# A nanobody against an acidic, aromatic face of a DUF1871 protein

A surface that mixes carboxylates with aromatic rings asks two things of a binder: polar partners for the charges, which are costly to strip of water, and close nonpolar cover for the rings. The target, a DUF1871 domain-containing protein from Bacillales, presented such a surface. Its Asp33, Glu56 and Glu60 shared a largely helical site with Phe57 and Phe59, and a loop added Tyr22.

Target sequence: MEAQQTNLLIMEELLKWDPLGYGVGSYETEVVDVLQAVHMYDTAIKLARKTQEIYEFSFEEMIPLSECEKMAKKLLEIKNSASSCEI

Starting nanobody (VHH): QVQLVESGGGVVQAGGSLRLSCAASGSNVSIRRMAWYRQAPGNVRRLVAAIIGARGVTNYEDSVRGRFTISRDNAENTVSLQMNSLKPEDTAIYYCNVRYSDLDSGEYEESWGQGTQVTVSS

Predicted complex (target, then binder):
């Protein structure tokens, strides 16, 4: 799976996610930051905590960590599939 | 680093209006949130209103909803708070707050204004 297609799949998952109830399209800046974080962290818990921080910084609201972990696992599965394809 | 210059405070009769303004200056930053907080004598600093993200999602403390309006200008560098139907309990020091990321380092940063006094007399 090409790196560009991997990023598009990650963005697709994040853009449809409405964890604070403000509506789809409310998190465009945060989604870009989470995409960068997917490439910096290798465990679901680290990515989940960073995701929670990113949204809290903008909205001053905490997404429950368990919901961040659920999303982080999905995103890391997408990234890990790309690594397999690069062999 | 973002620097903030606040203006618009003062003394007003109950039922009156004031407009606070805060100009944000800084290079190579991505502003994520602009907000007004207030601190009444003997109390902690509390959020009054925030405007967030590219779409401009707004949040208000319940006691000001319908009376105060947060907005930002077309250049997105100035945030304003229009305060209508003012009450004595709105008396406080009002602080501008900006949360942003430094585009060079990627670090998240926060700036505060020095505060402007709003006094509502009955």
């Amino acid at each position: 799976m090409e790196a560009q297609q991997t990023n598009l799949l990650i963005m697709e998952e994040l853009l449809k996610w409405d964890p604070l109830g403000y509506g789809v399209g409310s998190y465009e800046t945060e989604v870009v930051d989470v995409l960068q974080a997917v490439h910096m962290y290798d465990t679901a818990i680290k990515l989940a905590r960073k995701t929670q921080e990113i949204y809290e910084f903008s909205f001053e609201e905490m997404i429950p960590l368990s919901e961040c972990e659920k999303m982080a696992k999905k995103l890391l599965e997408i990234k890990n599939s790309a690594s397999s394809c690069e062999i | 680093q973002v620097q903030l210059v606040e203006s618009g405070g003062g003394v007003v009769q109950a039922g009156g209006s004031l407009r606070l303004s805060c100009a944000a200056s800084g290079s190579n930053v991505s502003i994520r949130r602009m907000a007004w907080y207030r601190q009444a004598p003997g109390n902690v600093r509390r959020l009054v209103a925030a405007i967030i993200g590219a779409r401009g999602v707004t949040n208000y403390e319940d006691s000001v909803r319908g009376r105060f309006t947060i907005s930002r200008d077309n250049a997105e560098n100035t945030v304003s708070l229009q305060m209508n139907s003012l009450k004595p309990e709105d008396t406080a020091i009002y602080y501008c707050n900006v949360r942003y990321s430094d585009l060079d380092s990627g670090e998240y940063e926060e700036s505060w204004g020095q505060g402007t006094q709003v006094t509502v007399s009955s």

All structures and outcomes here were predicted computationally, and none has been tested by experiment. Residues are numbered sequentially along each chain, without an antibody numbering scheme. Every swap was made in the binder, on the best design so far, and each mutant was compared with that design.

## CDR3 against the target's helices

The first mutant carried Tyr108→Leu in CDR3, where the tyrosine had hydrogen-bonded to the target's Asp33 and rested against Ile54 and Phe57. It underperformed the starting design in silico by a wide margin. No reliable binding pose emerged, so there were no new contacts to read. Leucine is hydrophobic but has neither a flat ring nor a hydroxyl, and the site may have needed both.

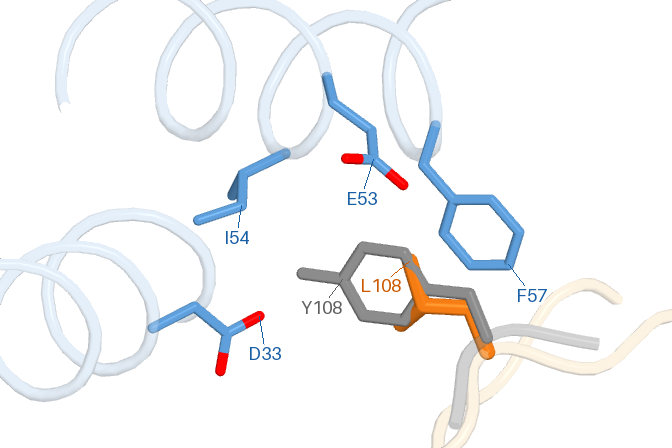
Tyr108→Leu beside the target's Asp33, Glu53, Ile54 and Phe57, with the old side chain in gray, the new one in orange and target residues in blue. These views use one predicted model apiece and draw its polar contacts as dashes; some don't hold up in repeat predictions, and the text doesn't count them.

Arg99→Val replaced a CDR3 residue that formed salt bridges with the target's Glu56 and Glu60, hydrogen-bonded to the backbone of Glu56 and Phe57, and lay against Phe57 and Glu60. In silico, this mutant underperformed badly, and its placement on the target was uncertain. Valine can make none of those polar bonds, and its branching close to the backbone may have been an additional burden.

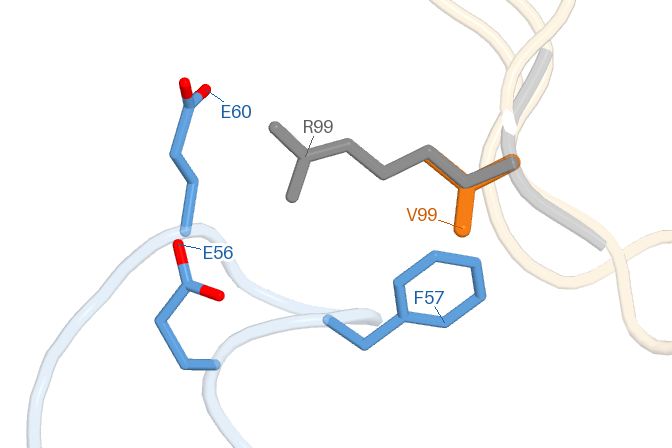
Arg99→Val, laid onto the earlier design's pose, with the target's Glu56, Phe57 and Glu60.

Tyr108→Val again exchanged the ring that spanned the target's Asp33, Ile54 and Phe57. The result was severe underperformance in silico, with no dependable pose. Shorter than leucine and just as unable to hydrogen-bond, valine probably could not bridge the acid and the hydrophobic patch.

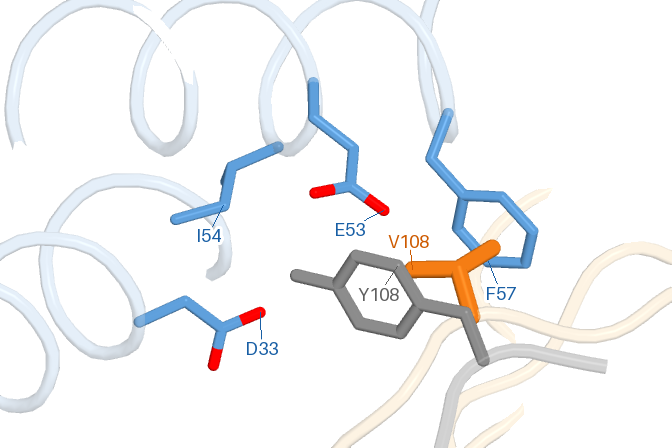
Tyr108→Val, laid onto the earlier design's pose, with the target's Asp33, Glu53, Ile54 and Phe57.

## The loops around Phe57 and Phe59

One mutant combined Ile52→Pro in CDR2 with Tyr100→Ile in CDR3. The isoleucine had packed against the target's Ser58 and Phe59, whereas the tyrosine only grazed Phe57. The pair heavily underperformed in silico and yielded no trustworthy complex. Proline could have distorted the start of CDR2, or Tyr100 could have been supporting CDR3; the two effects were not separable.

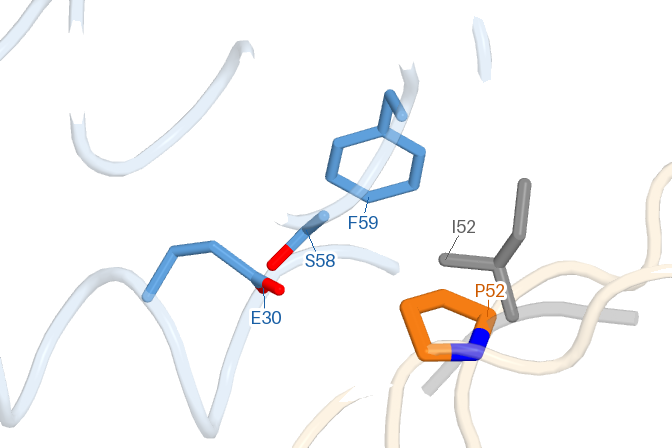
Ile52→Pro near the target's Glu30, Ser58 and Phe59.

Arg32→Val in CDR1 came together with Tyr108→Pro. Arg32 had formed a salt bridge with the target's Asp33 and leaned on Thr29 and Phe57, while Tyr108 touched Asp33, Ile54 and Phe57. This mutant also underperformed greatly in silico, without a convincing pose. Both polar partners of Asp33 had been removed at once, a plausible cause, although neither swap could be blamed individually.

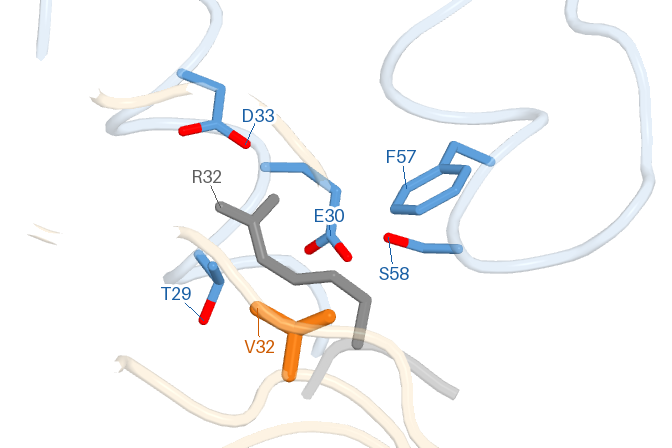
Arg32→Val among the target's Thr29, Glu30, Asp33, Phe57 and Ser58.

Ile52→Leu rearranged the branching of the side chain that sat on the target's Ser58 and Phe59. The mutant outperformed the starting design in silico and became the best design so far. Leu52 packed against Phe59 alone, the binder's Arg32 picked up Ser58, and Arg99 lost its packing on Glu60. Moving the branch one carbon outward may have let the neighboring loops settle more comfortably, though the contacts showed no obvious net gain.

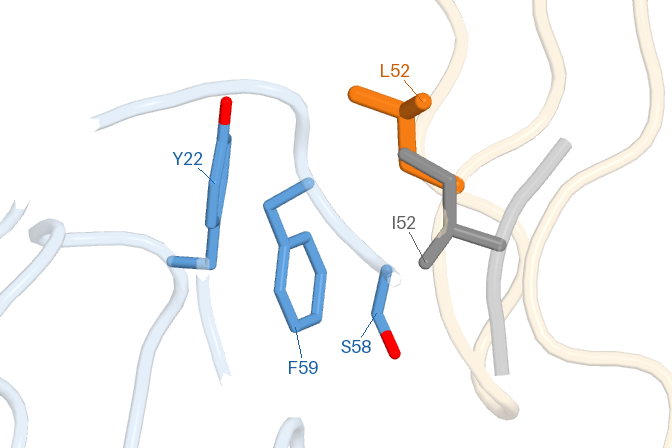
Ile52→Leu with the target's Tyr22, Ser58 and Phe59.

Arg99→Lys kept the positive charge at a position that bridged the target's Glu56 and Glu60, packed on Phe57 and donated hydrogen bonds to the backbone. It underperformed in silico, so arginine stayed. Lysine retained the Phe57 packing and the Glu60 salt bridge but lost Glu56 and the backbone bonds. New contacts from the binder's Ala54 to the target's Ser26 backbone and Glu28 did not make up the difference. A single ammonium group apparently could not serve as many partners as arginine's broad guanidinium.

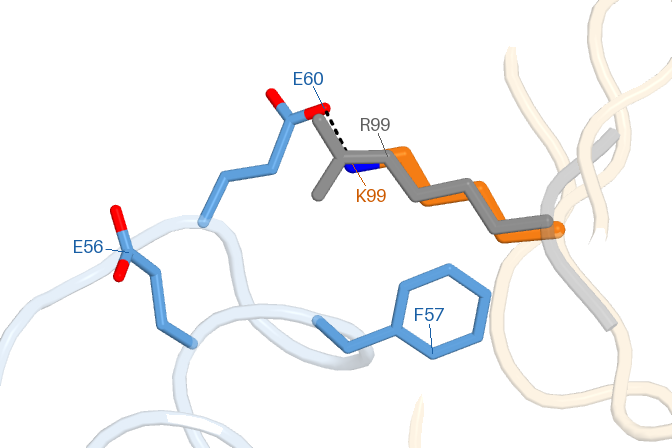
Arg99→Lys with the target's Glu56, Phe57 and Glu60.

## The margins of CDR3 and CDR2

Ser101→Lys altered a CDR3 residue that had made no consistent contact with the target. In silico it outperformed the Leu52 design, and it was carried forward. Lys101 lay along the target's Asp33, formed a salt bridge with it and hydrogen-bonded to Gln36. Elsewhere, Arg99 regained its packing on Glu60 and Tyr108 lost touch with Ile54. The long, charged side chain probably helped by reaching polar groups that were too distant for serine.

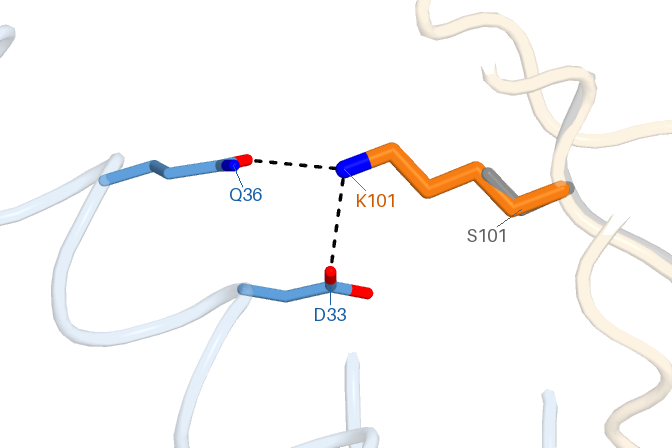
Ser101→Lys beside the target's Asp33 and Gln36.

Gly53→Phe put a large ring in CDR2, where glycine had only brushed the target's Ser58 and Phe59. This mutant underperformed dramatically in silico, and no pose could be assigned with confidence. There may have been little room for a side chain, or the loop may have relied on backbone angles that glycine adopts most easily.

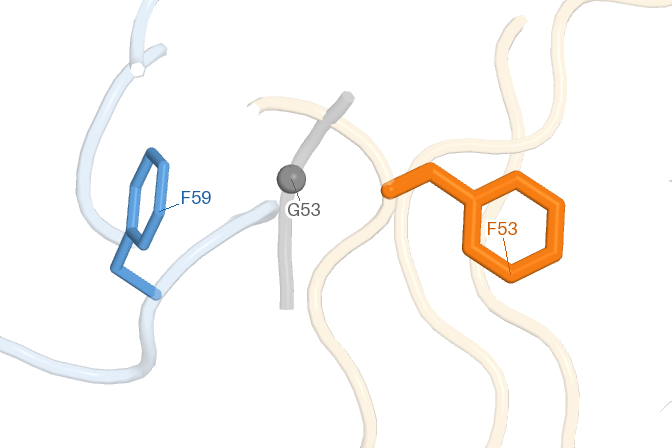
Gly53→Phe, laid onto the earlier design's pose, next to the target's Phe59.

## Glu60 and the neighboring helix contacts

Arg33→Lys in CDR1 was paired with Leu52→Tyr. The arginine had packed against the target's Glu60 and formed a salt bridge with it, and the leucine had covered Phe59. Together the swaps outperformed the best design so far in silico, and both were kept. Lys33 preserved the Glu60 contacts, while Tyr52 packed on Phe59 and Glu60 and hydrogen-bonded to the latter. Tyrosine seemed suited to a spot where a ring adjoins an acid, but this mutant alone could not apportion the credit.

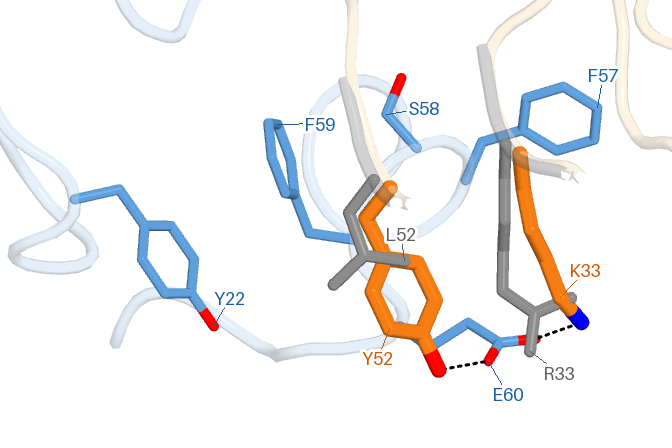
Leu52→Tyr and Arg33→Lys with the target's Tyr22, Phe57, Ser58, Phe59 and Glu60.

Tyr108→His placed a smaller polar ring where tyrosine now hydrogen-bonded to the target's Asp33 and packed on Phe57. The histidine mutant underperformed in silico. It kept a defined pose and touched Ile54 and Phe57, but the bond to Asp33 was gone. A ring thus seemed enough for the packing, while reaching the acid probably took tyrosine's extra length.

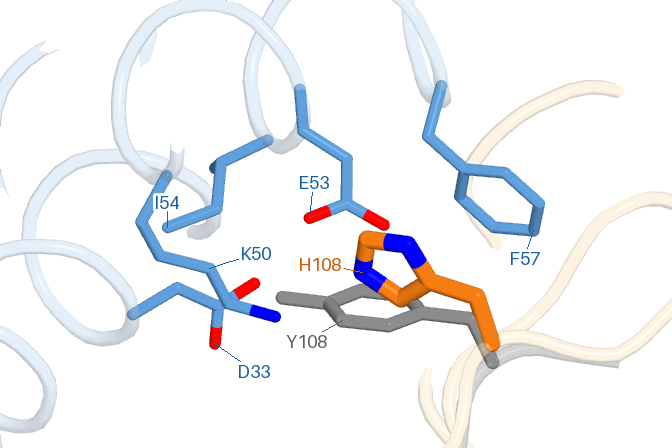
Tyr108→His with the target's Asp33, Lys50, Glu53, Ile54 and Phe57.

Tyr52→Ile and Arg99→Lys were then made together. Tyr52 had engaged the target's Phe59 and Glu60, and Arg99 had held Glu56, Phe57 and Glu60. Their combination underperformed in silico by a large margin. Ile52 returned to Ser58 and Phe59 without bonding to Glu60, and Lys99 kept its links to Phe57 and Glu60 but again missed Glu56. Lysine had already been unfavorable here on its own, and losing the tyrosine's hydrogen bond may have compounded the damage.

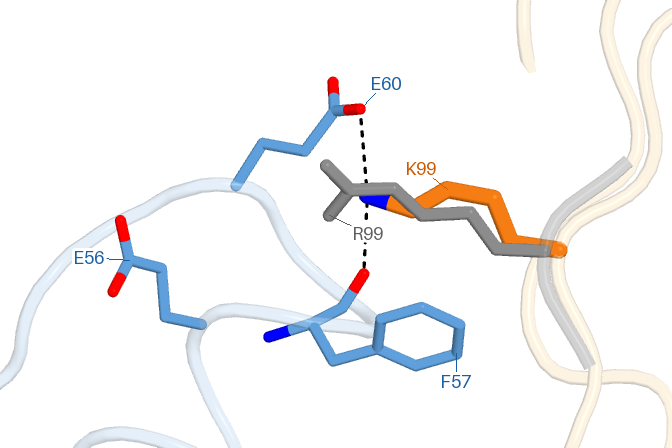
Arg99→Lys in the double mutant, with the target's Glu56, Phe57 and Glu60.

Ser30→Ala, at a CDR1 position that scarcely met the target's Thr29, accompanied Tyr108→Arg, at the position contacting Asp33 and Phe57. In silico, the mutant strongly underperformed. Ala30 made no lasting contact. Arg108 formed a salt bridge with Asp33 and packed on Phe57, but it also brought positive charge close to the target's Lys50. The binder's Arg32 lost its packing on Thr29, and Lys101 lost its packing on Asp33. Repulsion and crowding around Asp33 might have outweighed the new salt bridge, although a contribution from Ala30 could not be excluded.

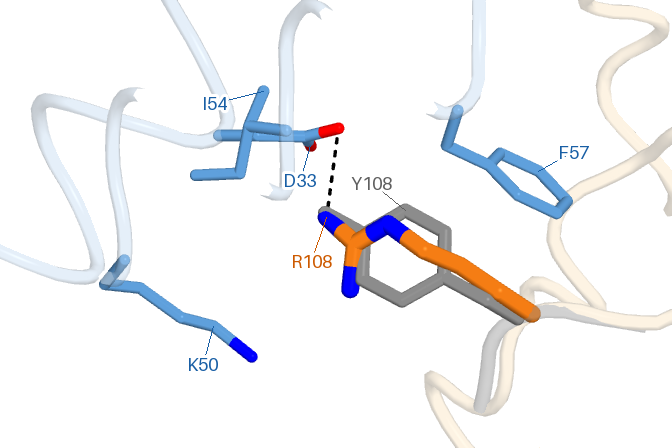
Tyr108→Arg with the target's Asp33, Lys50, Ile54 and Phe57.

Lys33→Arg restored the original residue at a position that packed on the target's Glu60 and paired with its charge. The reversion underperformed in silico, showing that lysine was preferred when Tyr52 was present. Arginine made the same kinds of contact, so the contacts did not explain the difference. Perhaps the slimmer lysine fitted better beside the other residues converging on Glu60.

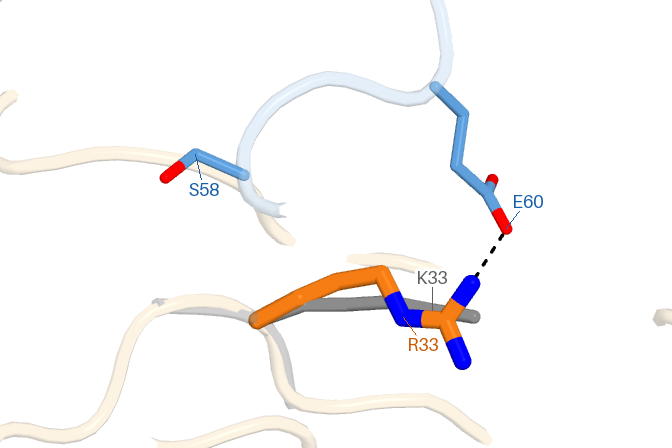
Lys33→Arg with the target's Ser58 and Glu60.

Arg99→Ala trimmed away the side chain that linked the target's Glu56, Glu60 and Phe57 backbone. This mutant underperformed in silico, though not drastically. Ala99 still touched Phe57 but made no polar bonds, which likely accounted for the decline. The pose survived, unlike with valine, so either alanine was easier to accommodate or the swaps adopted since then had made the interface more tolerant.

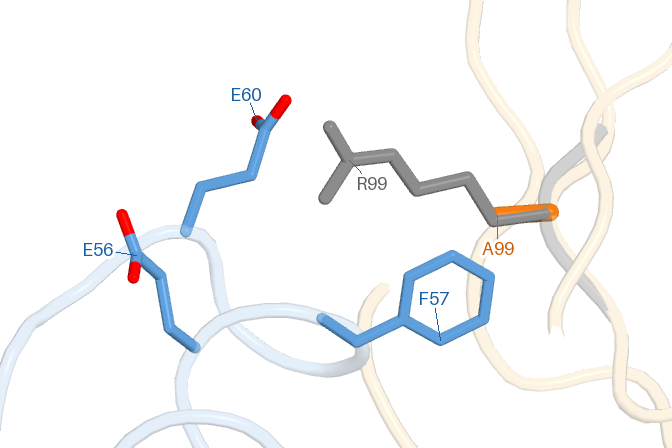
Arg99→Ala with the target's Glu56, Phe57 and Glu60.

## CDR1 and CDR2 from Tyr22 to Phe59

Arg32→Gln was combined with Gly53→Ser. Arg32 had paired with the target's Asp33 and packed on Thr29, Phe57 and Ser58, while Gly53 lay lightly against Ser58 and Phe59. The mutant underperformed sharply in silico and gave no credible pose. Glutamine cannot form the salt bridge, and even serine may have been too much at position 53. Either change could have been responsible.

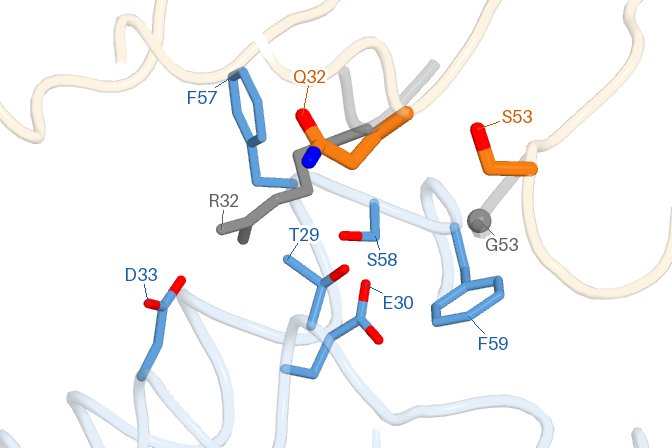
Arg32→Gln and Gly53→Ser with the target's Thr29, Glu30, Asp33, Phe57, Ser58 and Phe59.

Tyr52→Ile and Val57→Ile changed two CDR2 residues, the former contacting the target's Phe59 and Glu60 and the latter Tyr22. Substantial underperformance followed in silico. Ile57 still packed on Tyr22, while Ile52 touched Ser58 and Phe59 and gave up Glu60. That loss was the clearest change and echoed the other Tyr52→Ile mutant, but the extra bulk at position 57 was never tested alone.

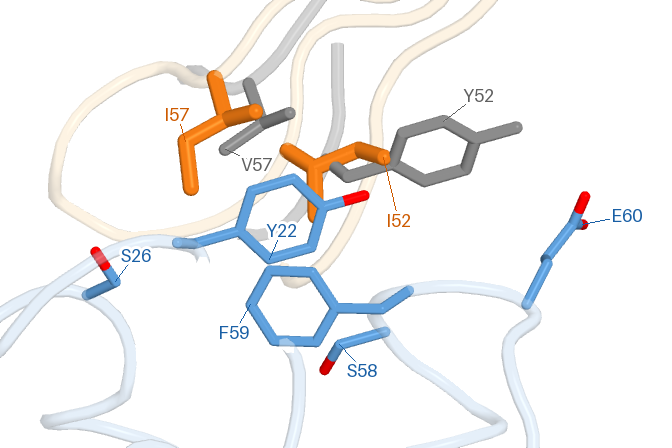
Tyr52→Ile and Val57→Ile with the target's Tyr22, Ser26, Ser58, Phe59 and Glu60.

## The whole interface

The best design overall differed from the start by Arg33→Lys, Ile52→Tyr (by way of leucine) and Ser101→Lys. It far outperformed the starting nanobody in silico, and its interface was predicted with confidence.

Final nanobody: QVQLVESGGGVVQAGGSLRLSCAASGSNVSIRKMAWYRQAPGNVRRLVAAIYGARGVTNYEDSVRGRFTISRDNAENTVSLQMNSLKPEDTAIYYCNVRYKDLDSGEYEESWGQGTQVTVSS

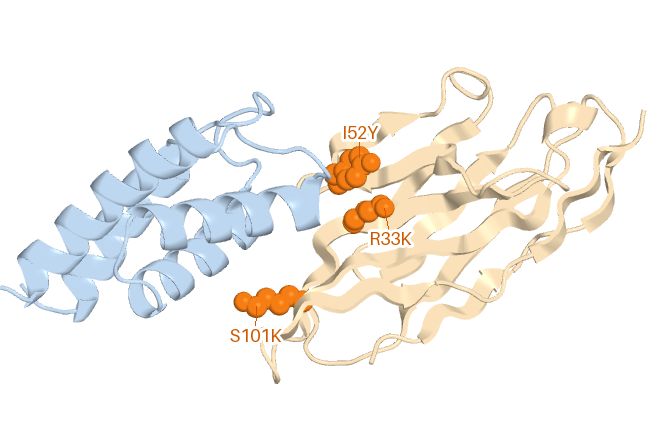
The final complex, with the target in pale blue, the binder in pale orange and the side chains that differ from the start as orange spheres.

The predictions favored a binder that surrounded the target's Phe57 and supplied several partners for the acids on either side. At the target's Asp33, these were the binder's Arg32, Lys101 and Tyr108, with Lys101 also reaching Gln36. Position 108 did best with a neutral ring long enough to donate a hydrogen bond. On the other side, position 99 favored arginine, which joined Glu56, Glu60 and the Phe57 backbone. Lysine suited position 33 at Glu60, alongside a tyrosine at 52 that also covered Phe59. The binder's Arg55 and Val57 completed the modelled interface along the target loop from Tyr22 to Ser26, though neither was varied alone.

The predictions argued against aliphatic residues at binder position 108, shorter side chains at 99 and bulk in place of Gly53. Less certainly, because the swaps came in pairs, they also discouraged removing the charge of Arg32, returning to isoleucine at 52 and placing a cation near the target's Lys50. Even on this acidic face, positive charge appeared to help only where the side chain's length and shape matched its partners.